Designing a minibinder against a Nocardioidaceae protein

The target was putative basic salivary proline-rich protein 4 from Nocardioidaceae.

Target sequence: MQKRALLSAHRAAARQSGHRDNSWESLQEAVRMEVDYVEFDVHRTRDGEFVLHHDGHIRDRIGRKVRIADRTYAALSRLAPFRLVRYREALELLATHGKHAHIDLKFASPANHLGLPHEVDAAEIALEVMRESFIVTTMVDESVRVLRDWADLRAPETLVGLSLGGVDFRHHPLKLVRLKLSEFFPEGRIRRCRSNLVVVEHRLADVWLLRWAHRRNIKVLVWTVDNPGRLRRFVYDKRVWMVTSNHPARALLPA

Starting binder sequence: MREFTEEQREFFLDEFKDLLQRSIDFGAFSREELRDPRLREQMRREFADYFSDEFADRLFALFD

Here is the predicted structure of the unmutated complex.
Amino acid sequence: MQKRALLSAHRAAARQSGHRDNSWESLQEAVRMEVDYVEFDVHRTRDGEFVLHHDGHIRDRIGRKVRIADRTYAALSRLAPFRLVRYREALELLATHGKHAHIDLKFASPANHLGLPHEVDAAEIALEVMRESFIVTTMVDESVRVLRDWADLRAPETLVGLSLGGVDFRHHPLKLVRLKLSEFFPEGRIRRCRSNLVVVEHRLADVWLLRWAHRRNIKVLVWTVDNPGRLRRFVYDKRVWMVTSNHPARALLPA
Amino acid sequence: MREFTEEQREFFLDEFKDLLQRSIDFGAFSREELRDPRLREQMRREFADYFSDEFADRLFALFD
């Protein structure tokens, strides 16, 4: 009998339930779904509150961009035309319903930050609320490294994954090539940050990265797979540990 | 030279074409900056272990 990979509900599978990404309503629906993990994106406010949102900004009621890192939670709550969900609230909801948290960090500590890294602050909350029932993922190598340092002392089995294959178009052309090459040949990055989970965009995984990680006995998380045929193929691929989808119910459809 | 399969080369070029256009649309840089021969020379030199001259030519064709 072939074992199915785990399922993670991308942004709380808001697209499956018809709610806004990373919303309280999507989280409430996701905890009723046949999924193992609920994924959400995390930013940090100026006053240190962690909140669920994919982009680094919200838009206020007249369409102006407001950067999450530049305002207090209270100010953002007044400006946002939607409920800006707190990270702890999301974790508590998942814990109550026996779901695991797939925490995607969209922030990093400043390079010259003194004191405890902000990534560690978020991980300590997750450890408090979720115990062992969470993973952390990020595209930022230094964030993976600081979280792995933390995990070695506090929670050695915590999976901290470096995300590969993300679209980042906000760089000089030379850096764009450099970044894309580093995703094709990620050995140095993974070794330096000590990632113990490879998180990879499904087309990049398909081309070669699954084979690479499998030969090294590294767990692989594939994202974001919505096409039913591709979803079923990845969830039954023995090299794949987990798949993230906007439509996780599609993994359960008949062949 | 590090070995790309043809499938990997095709994938890389397709992904990079999209990234370039989105970067230009965002305003991160312009087509004029991509035409700078010093940039292209630097790319050939820096990525010589990954790119054959033929692959580099295909990549630079995206810059036009």

All structures and binding outcomes described here were computed, and none was measured in an experiment.

The first variant, M1P, gave a predicted gain and became the running best. Neither methionine nor proline at the binder's N-terminus held a steady contact with the target, so the effect was probably indirect. Among several shifts elsewhere, binder Gln8 gained a hydrogen bond to the backbone of target Val207 while losing contact with Trp208.

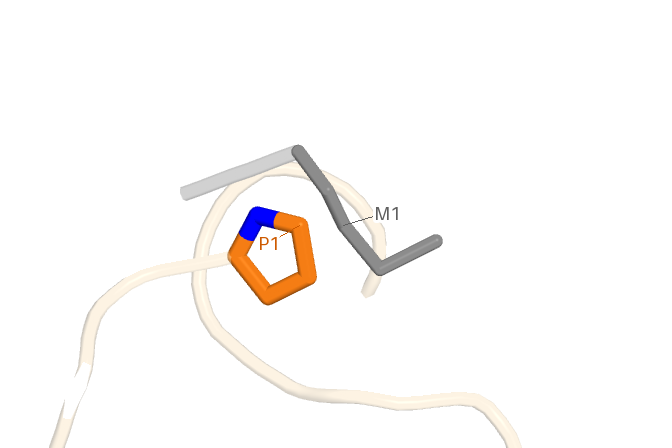
The M1P change, with the old side chain in gray and the new in orange; target residues, blue in close-ups, are too distant to appear here. Throughout, dashed lines are the polar contacts of just the one model drawn; some don't hold up in repeat predictions, and the text doesn't count them.

With E7R, in the binder's first helix, predicted affinity fell sharply. Glu7 had no steady partner, and the arginine only grazed target Asp206, despite their opposite charges. The hydrogen bond from binder Gln8 to target Val207 disappeared, which may have contributed to the loss.

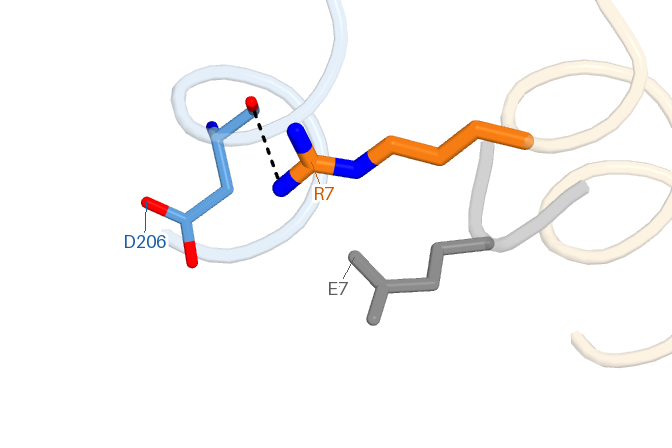
The E7R change beside target Asp206.

F26L left predicted affinity about the same and was not kept. Phe26, late in the binder's first helix, had rested against target Arg170. Leucine preserved that contact and added a backbone hydrogen bond to Arg170 and packing against Phe169, suggesting that an aromatic ring was unnecessary here.

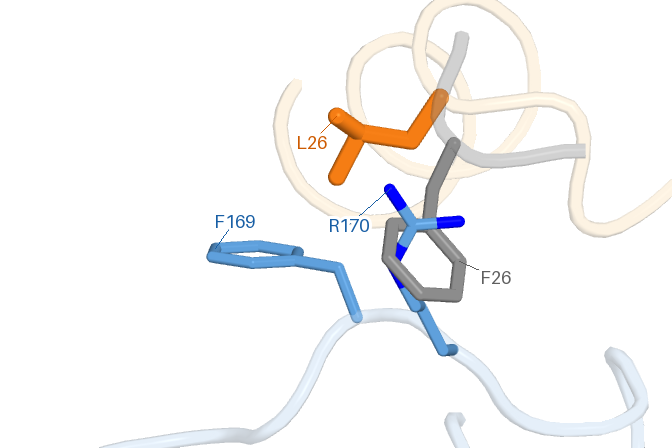
The F26L change with target Phe169 and Arg170.

The F51V variant scored far below the running best. From the loop after the binder's third helix, Phe51 had reached target Leu181 and Phe185, whereas valine made no lasting contact. Although also hydrophobic, valine was probably too short to cover this patch.

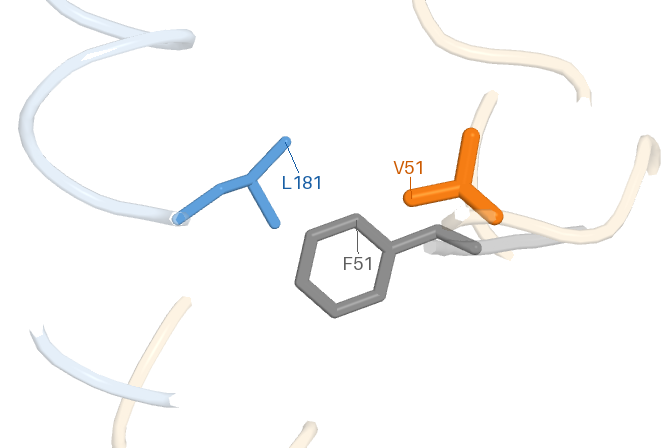
The F51V change near target Leu181, with the old binder laid onto the new pose.

Together, S23L, L39F, Q42M and F47L weakened the modelled interaction. Binder Leu23 reached target Pro173 and Leu176 but lacked the serine's hydrogen bond to the Phe169 backbone. In the third helix, Phe39 added a contact with target Leu174, Met42 retained one, and Leu47 lost the phenylalanine's hold on target Val177. The added hydrophobic packing apparently did not offset the losses, though no single change could be blamed.

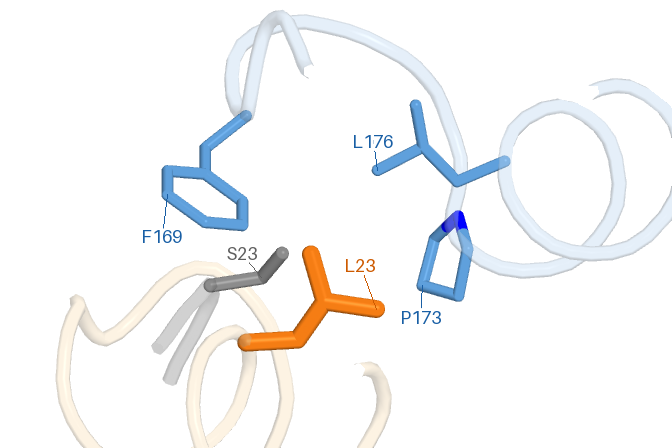
The S23L change among target Phe169, Pro173 and Leu176.

Predicted affinity was essentially unchanged by F29V, which was not carried forward. This binder loop residue still met target Pro173 as a valine but no longer reached Leu176, so the latter contact appeared dispensable.

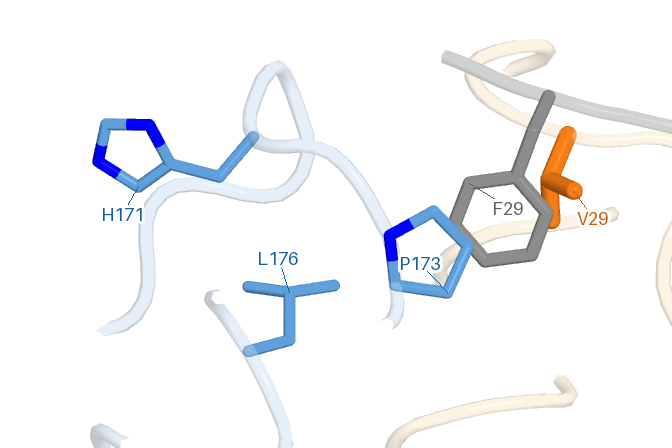
The F29V change with target His171, Pro173 and Leu176.

A large predicted loss followed the combination of F11V, R22V, S23W and L39M. In the running best, binder Phe11 had lain against target Arg203, Leu204 and Val207, binder Arg22 and Ser23 against target Phe169, and binder Leu39 against target Pro173. The variant could not be placed reliably on the target, leaving its contacts unknown. Removing a ring at position 11 and crowding position 23 were both plausible causes.

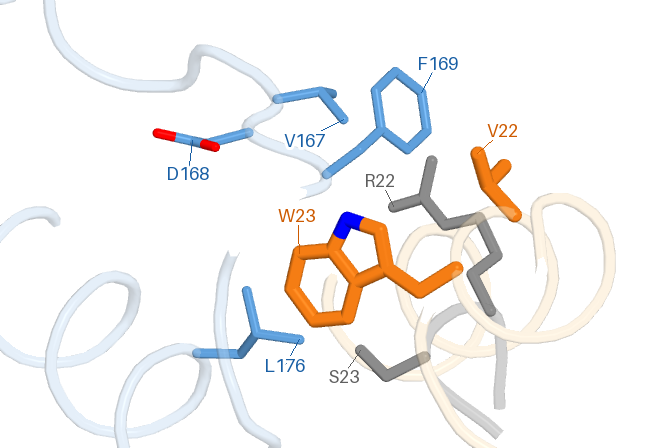
The S23W and R22V changes with target Val167, Asp168, Phe169 and Leu176.

E15L decreased predicted affinity steeply. Glu15, in the binder's first helix, had formed salt bridges with target Lys180 and Arg203 while touching Phe184. Leucine kept only the Phe184 contact, and probably suffered from having no negative charge to offer those basic side chains.

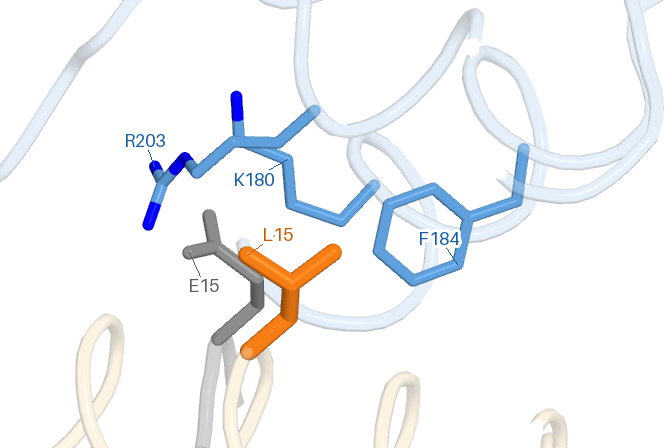
The E15L change facing target Lys180, Phe184 and Arg203.

The variant carrying Q8Y, L19W, R22L and E46V scored far below the running best. The binder shifted on the target: Tyr8 lay by target His172, Pro173, Leu174 and Val177, whereas Gln8 had met Val207. Position 19 left the patch around target Phe169 for Leu181, Ser182 and Phe185, and binder Leu22 had no steady partner. Position 46 exchanged its salt bridge with target Arg178 for packing on Phe184 and Val207, and binder Glu15 lost its bridge to target Lys180. As a group, the changes seemed incompatible with the original arrangement.

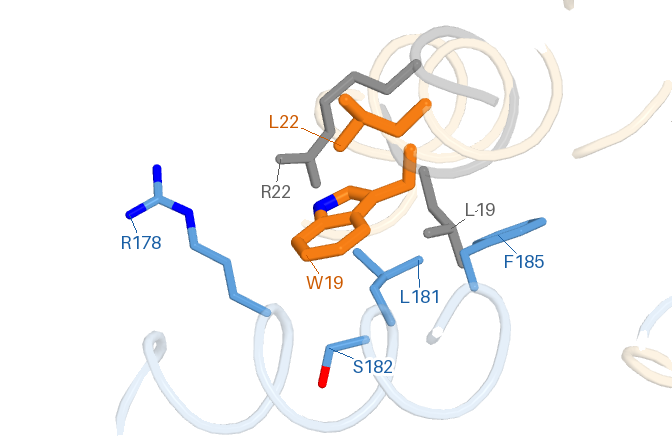
The L19W and R22L changes with target Arg178, Leu181, Ser182 and Phe185, the old binder being laid onto the new pose.

Predicted affinity fell when Q8N, L19A, S23G and E41R were combined. Binder Asn8 and Gly23 lacked their predecessors' hydrogen bonds to the target backbone at Val207 and Phe169. Binder Leu19 had nestled among target Val167, Phe169, Leu176 and Lys180, of which alanine reached only Lys180. Position 41 had no steady target contact in either form. The shorter side chains probably loosened the fit of the first helix, but their effects could not be separated.

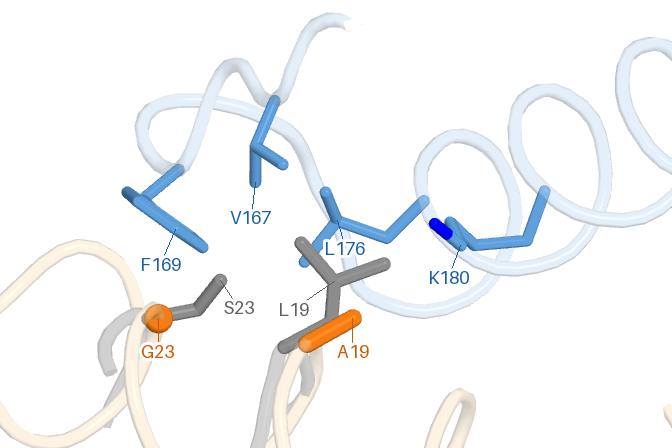
The L19A and S23G changes with target Val167, Phe169, Leu176 and Lys180.

Q42A, E46F, Y50D and F63L jointly produced a large predicted loss. No dependable pose emerged, so only the old contacts offered clues. Binder Gln42 had touched target Leu174, binder Glu46 had paired with target Arg178, and binder Tyr50 had covered target Leu181 and Phe185, while position 63 had no steady partner. Removing the charge at position 46 and introducing one beside a hydrophobic patch could each have been costly.

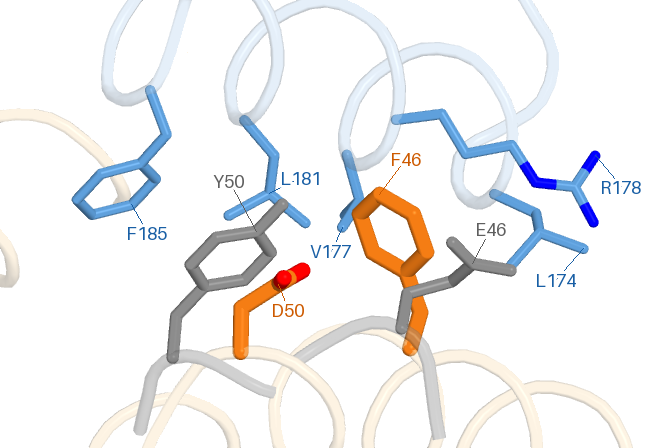
The E46F and Y50D changes near target Arg178, Leu181 and Phe185, with the variant laid onto the earlier design's pose.

S23A scored about level with the running best and was not retained. Alanine still sat against target Phe169 but could not hydrogen bond to its backbone. The serine hydroxyl therefore seemed to add little, and its removal alone was unlikely to explain the earlier losses involving position 23.

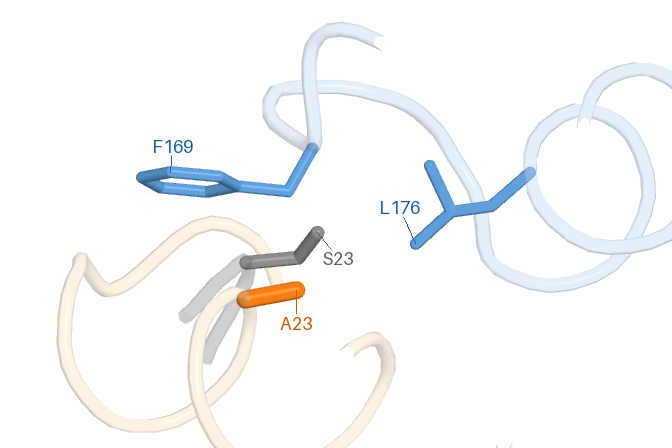
The S23A change beside target Phe169 and Leu176.

The modelled interaction became much weaker with E15I. Isoleucine touched target Lys180 but, like leucine, could form no salt bridge with it or with Arg203. Binder Gln8 also lost its hydrogen bond to target Val207.

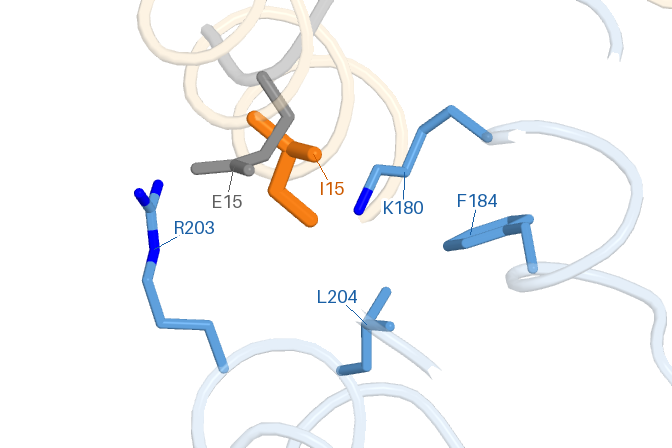
The E15I change with target Lys180, Phe184, Arg203 and Leu204.

Combining Q8N, E41R, M43F and Y50F greatly decreased predicted affinity. Binder Asn8 again lacked the hydrogen bond to target Val207, and binder Arg41 found no steady partner. In the third helix, Phe43 added target Leu174 to the methionine's contact with Val177, and Phe50 covered target Leu181 and Phe185 as tyrosine had. Binder Glu46 and Phe51 lost some packing, but the contacts did not clearly explain so large a drop.

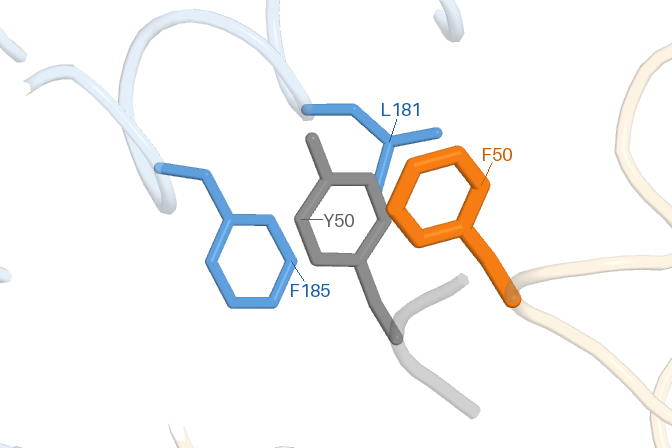
The Y50F change against target Leu181 and Phe185.

E15M brought a large predicted loss. The flexible methionine lay against both target Lys180 and Phe184, and contacts elsewhere were undisturbed, but the salt bridges were gone. With leucine, isoleucine and methionine all faring similarly, the negative charge of binder Glu15 was the likeliest missing ingredient.

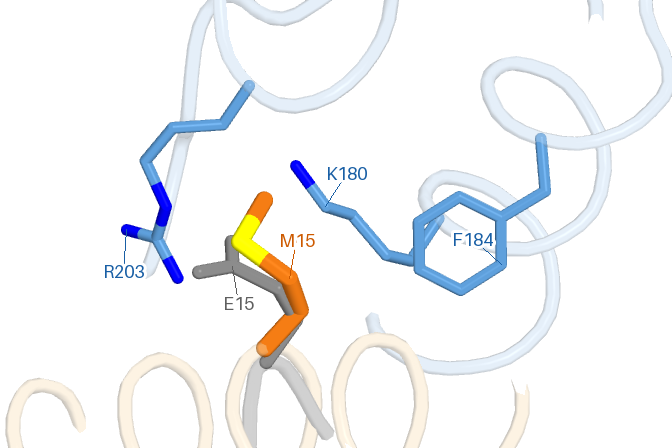
The E15M change with target Lys180, Phe184 and Arg203.

With E7R, L20F, F26L and A56P, predicted affinity rose, and this variant became the running best. Binder Arg7 now formed a salt bridge with target Asp206. Position 20, which had only brushed target Pro173 and Leu176, settled against Val177 as a phenylalanine. Position 26 moved from target Arg170 to Phe169, and position 56, in the fourth helix, remained without steady contact. The new charge pair and hydrophobic packing may have helped, but alone E7R had been strongly unfavorable and F26L neutral. The gain thus appeared to depend on L20F, A56P or an interplay among the changes.

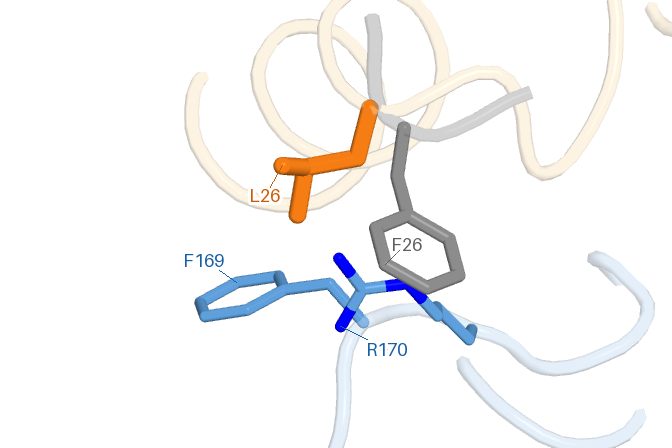
The F26L change in the combined variant, with target Phe169 and Arg170.

On this new background, Q8N alone weakened the modelled interaction. Binder Gln8 had packed against target Val207 and hydrogen bonded to its backbone, whereas asparagine, one methylene shorter, held no steady contact. Binder Phe11 also slipped away from target Arg203 and Leu204. Every variant with Asn8 lacked that hydrogen bond, suggesting that the reach of glutamine mattered.

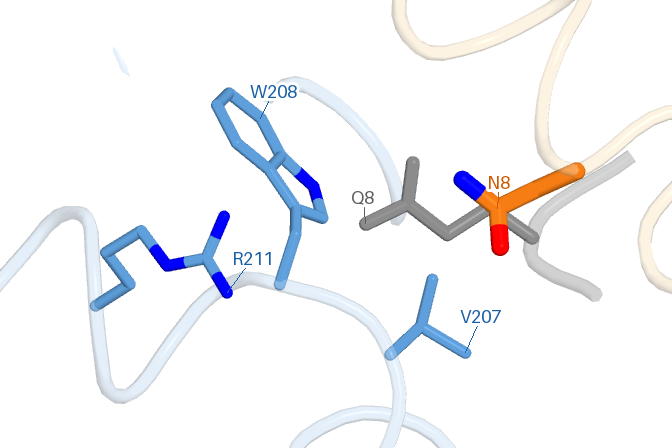
The Q8N change near target Val207, Trp208 and Arg211.

The best design overall carried M1P, E7R, L20F, F26L and A56P. It scored far above the starting binder, and its interface was predicted with confidence.

Final binder sequence: PREFTERQREFFLDEFKDLFQRSIDLGAFSREELRDPRLREQMRREFADYFSDEFPDRLFALFD

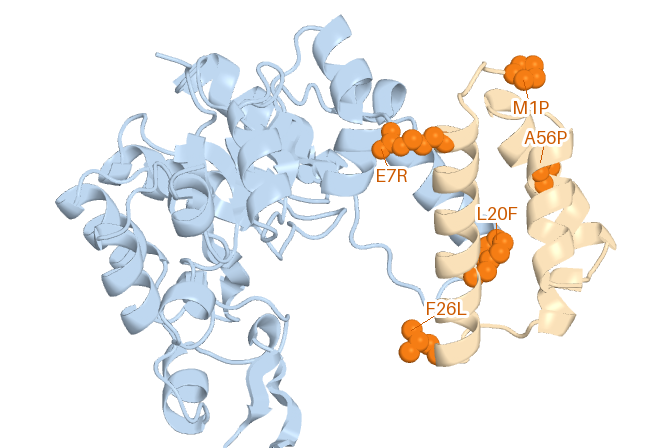
The final complex, with the target in pale blue, the binder in pale orange and side chains that differ from the start as orange spheres.

The predictions favored a binder that covered the target's hydrophobic helical surface and paired with the charges along it. The clearest preferences were for glutamate at binder position 15, bridging target Lys180 and Arg203, for a large hydrophobic side chain at position 51, near target Phe185, and for glutamine at position 8, reaching the backbone of target Val207. Binder Phe11, Phe12, Phe16, Leu19, Phe20, Phe47 and Tyr50 supplied much of the packing, and Glu46 paired with target Arg178, although none was tested alone. Arginine at position 7 was favored only in a combination where it formed a salt bridge with target Asp206.

Binder positions 23, 26 and 29 were more forgiving, accepting alanine, leucine and valine respectively. The predictions argued against replacing Glu15 with a hydrophobic residue, shortening Gln8 or Phe51, or altering several established interface residues at once.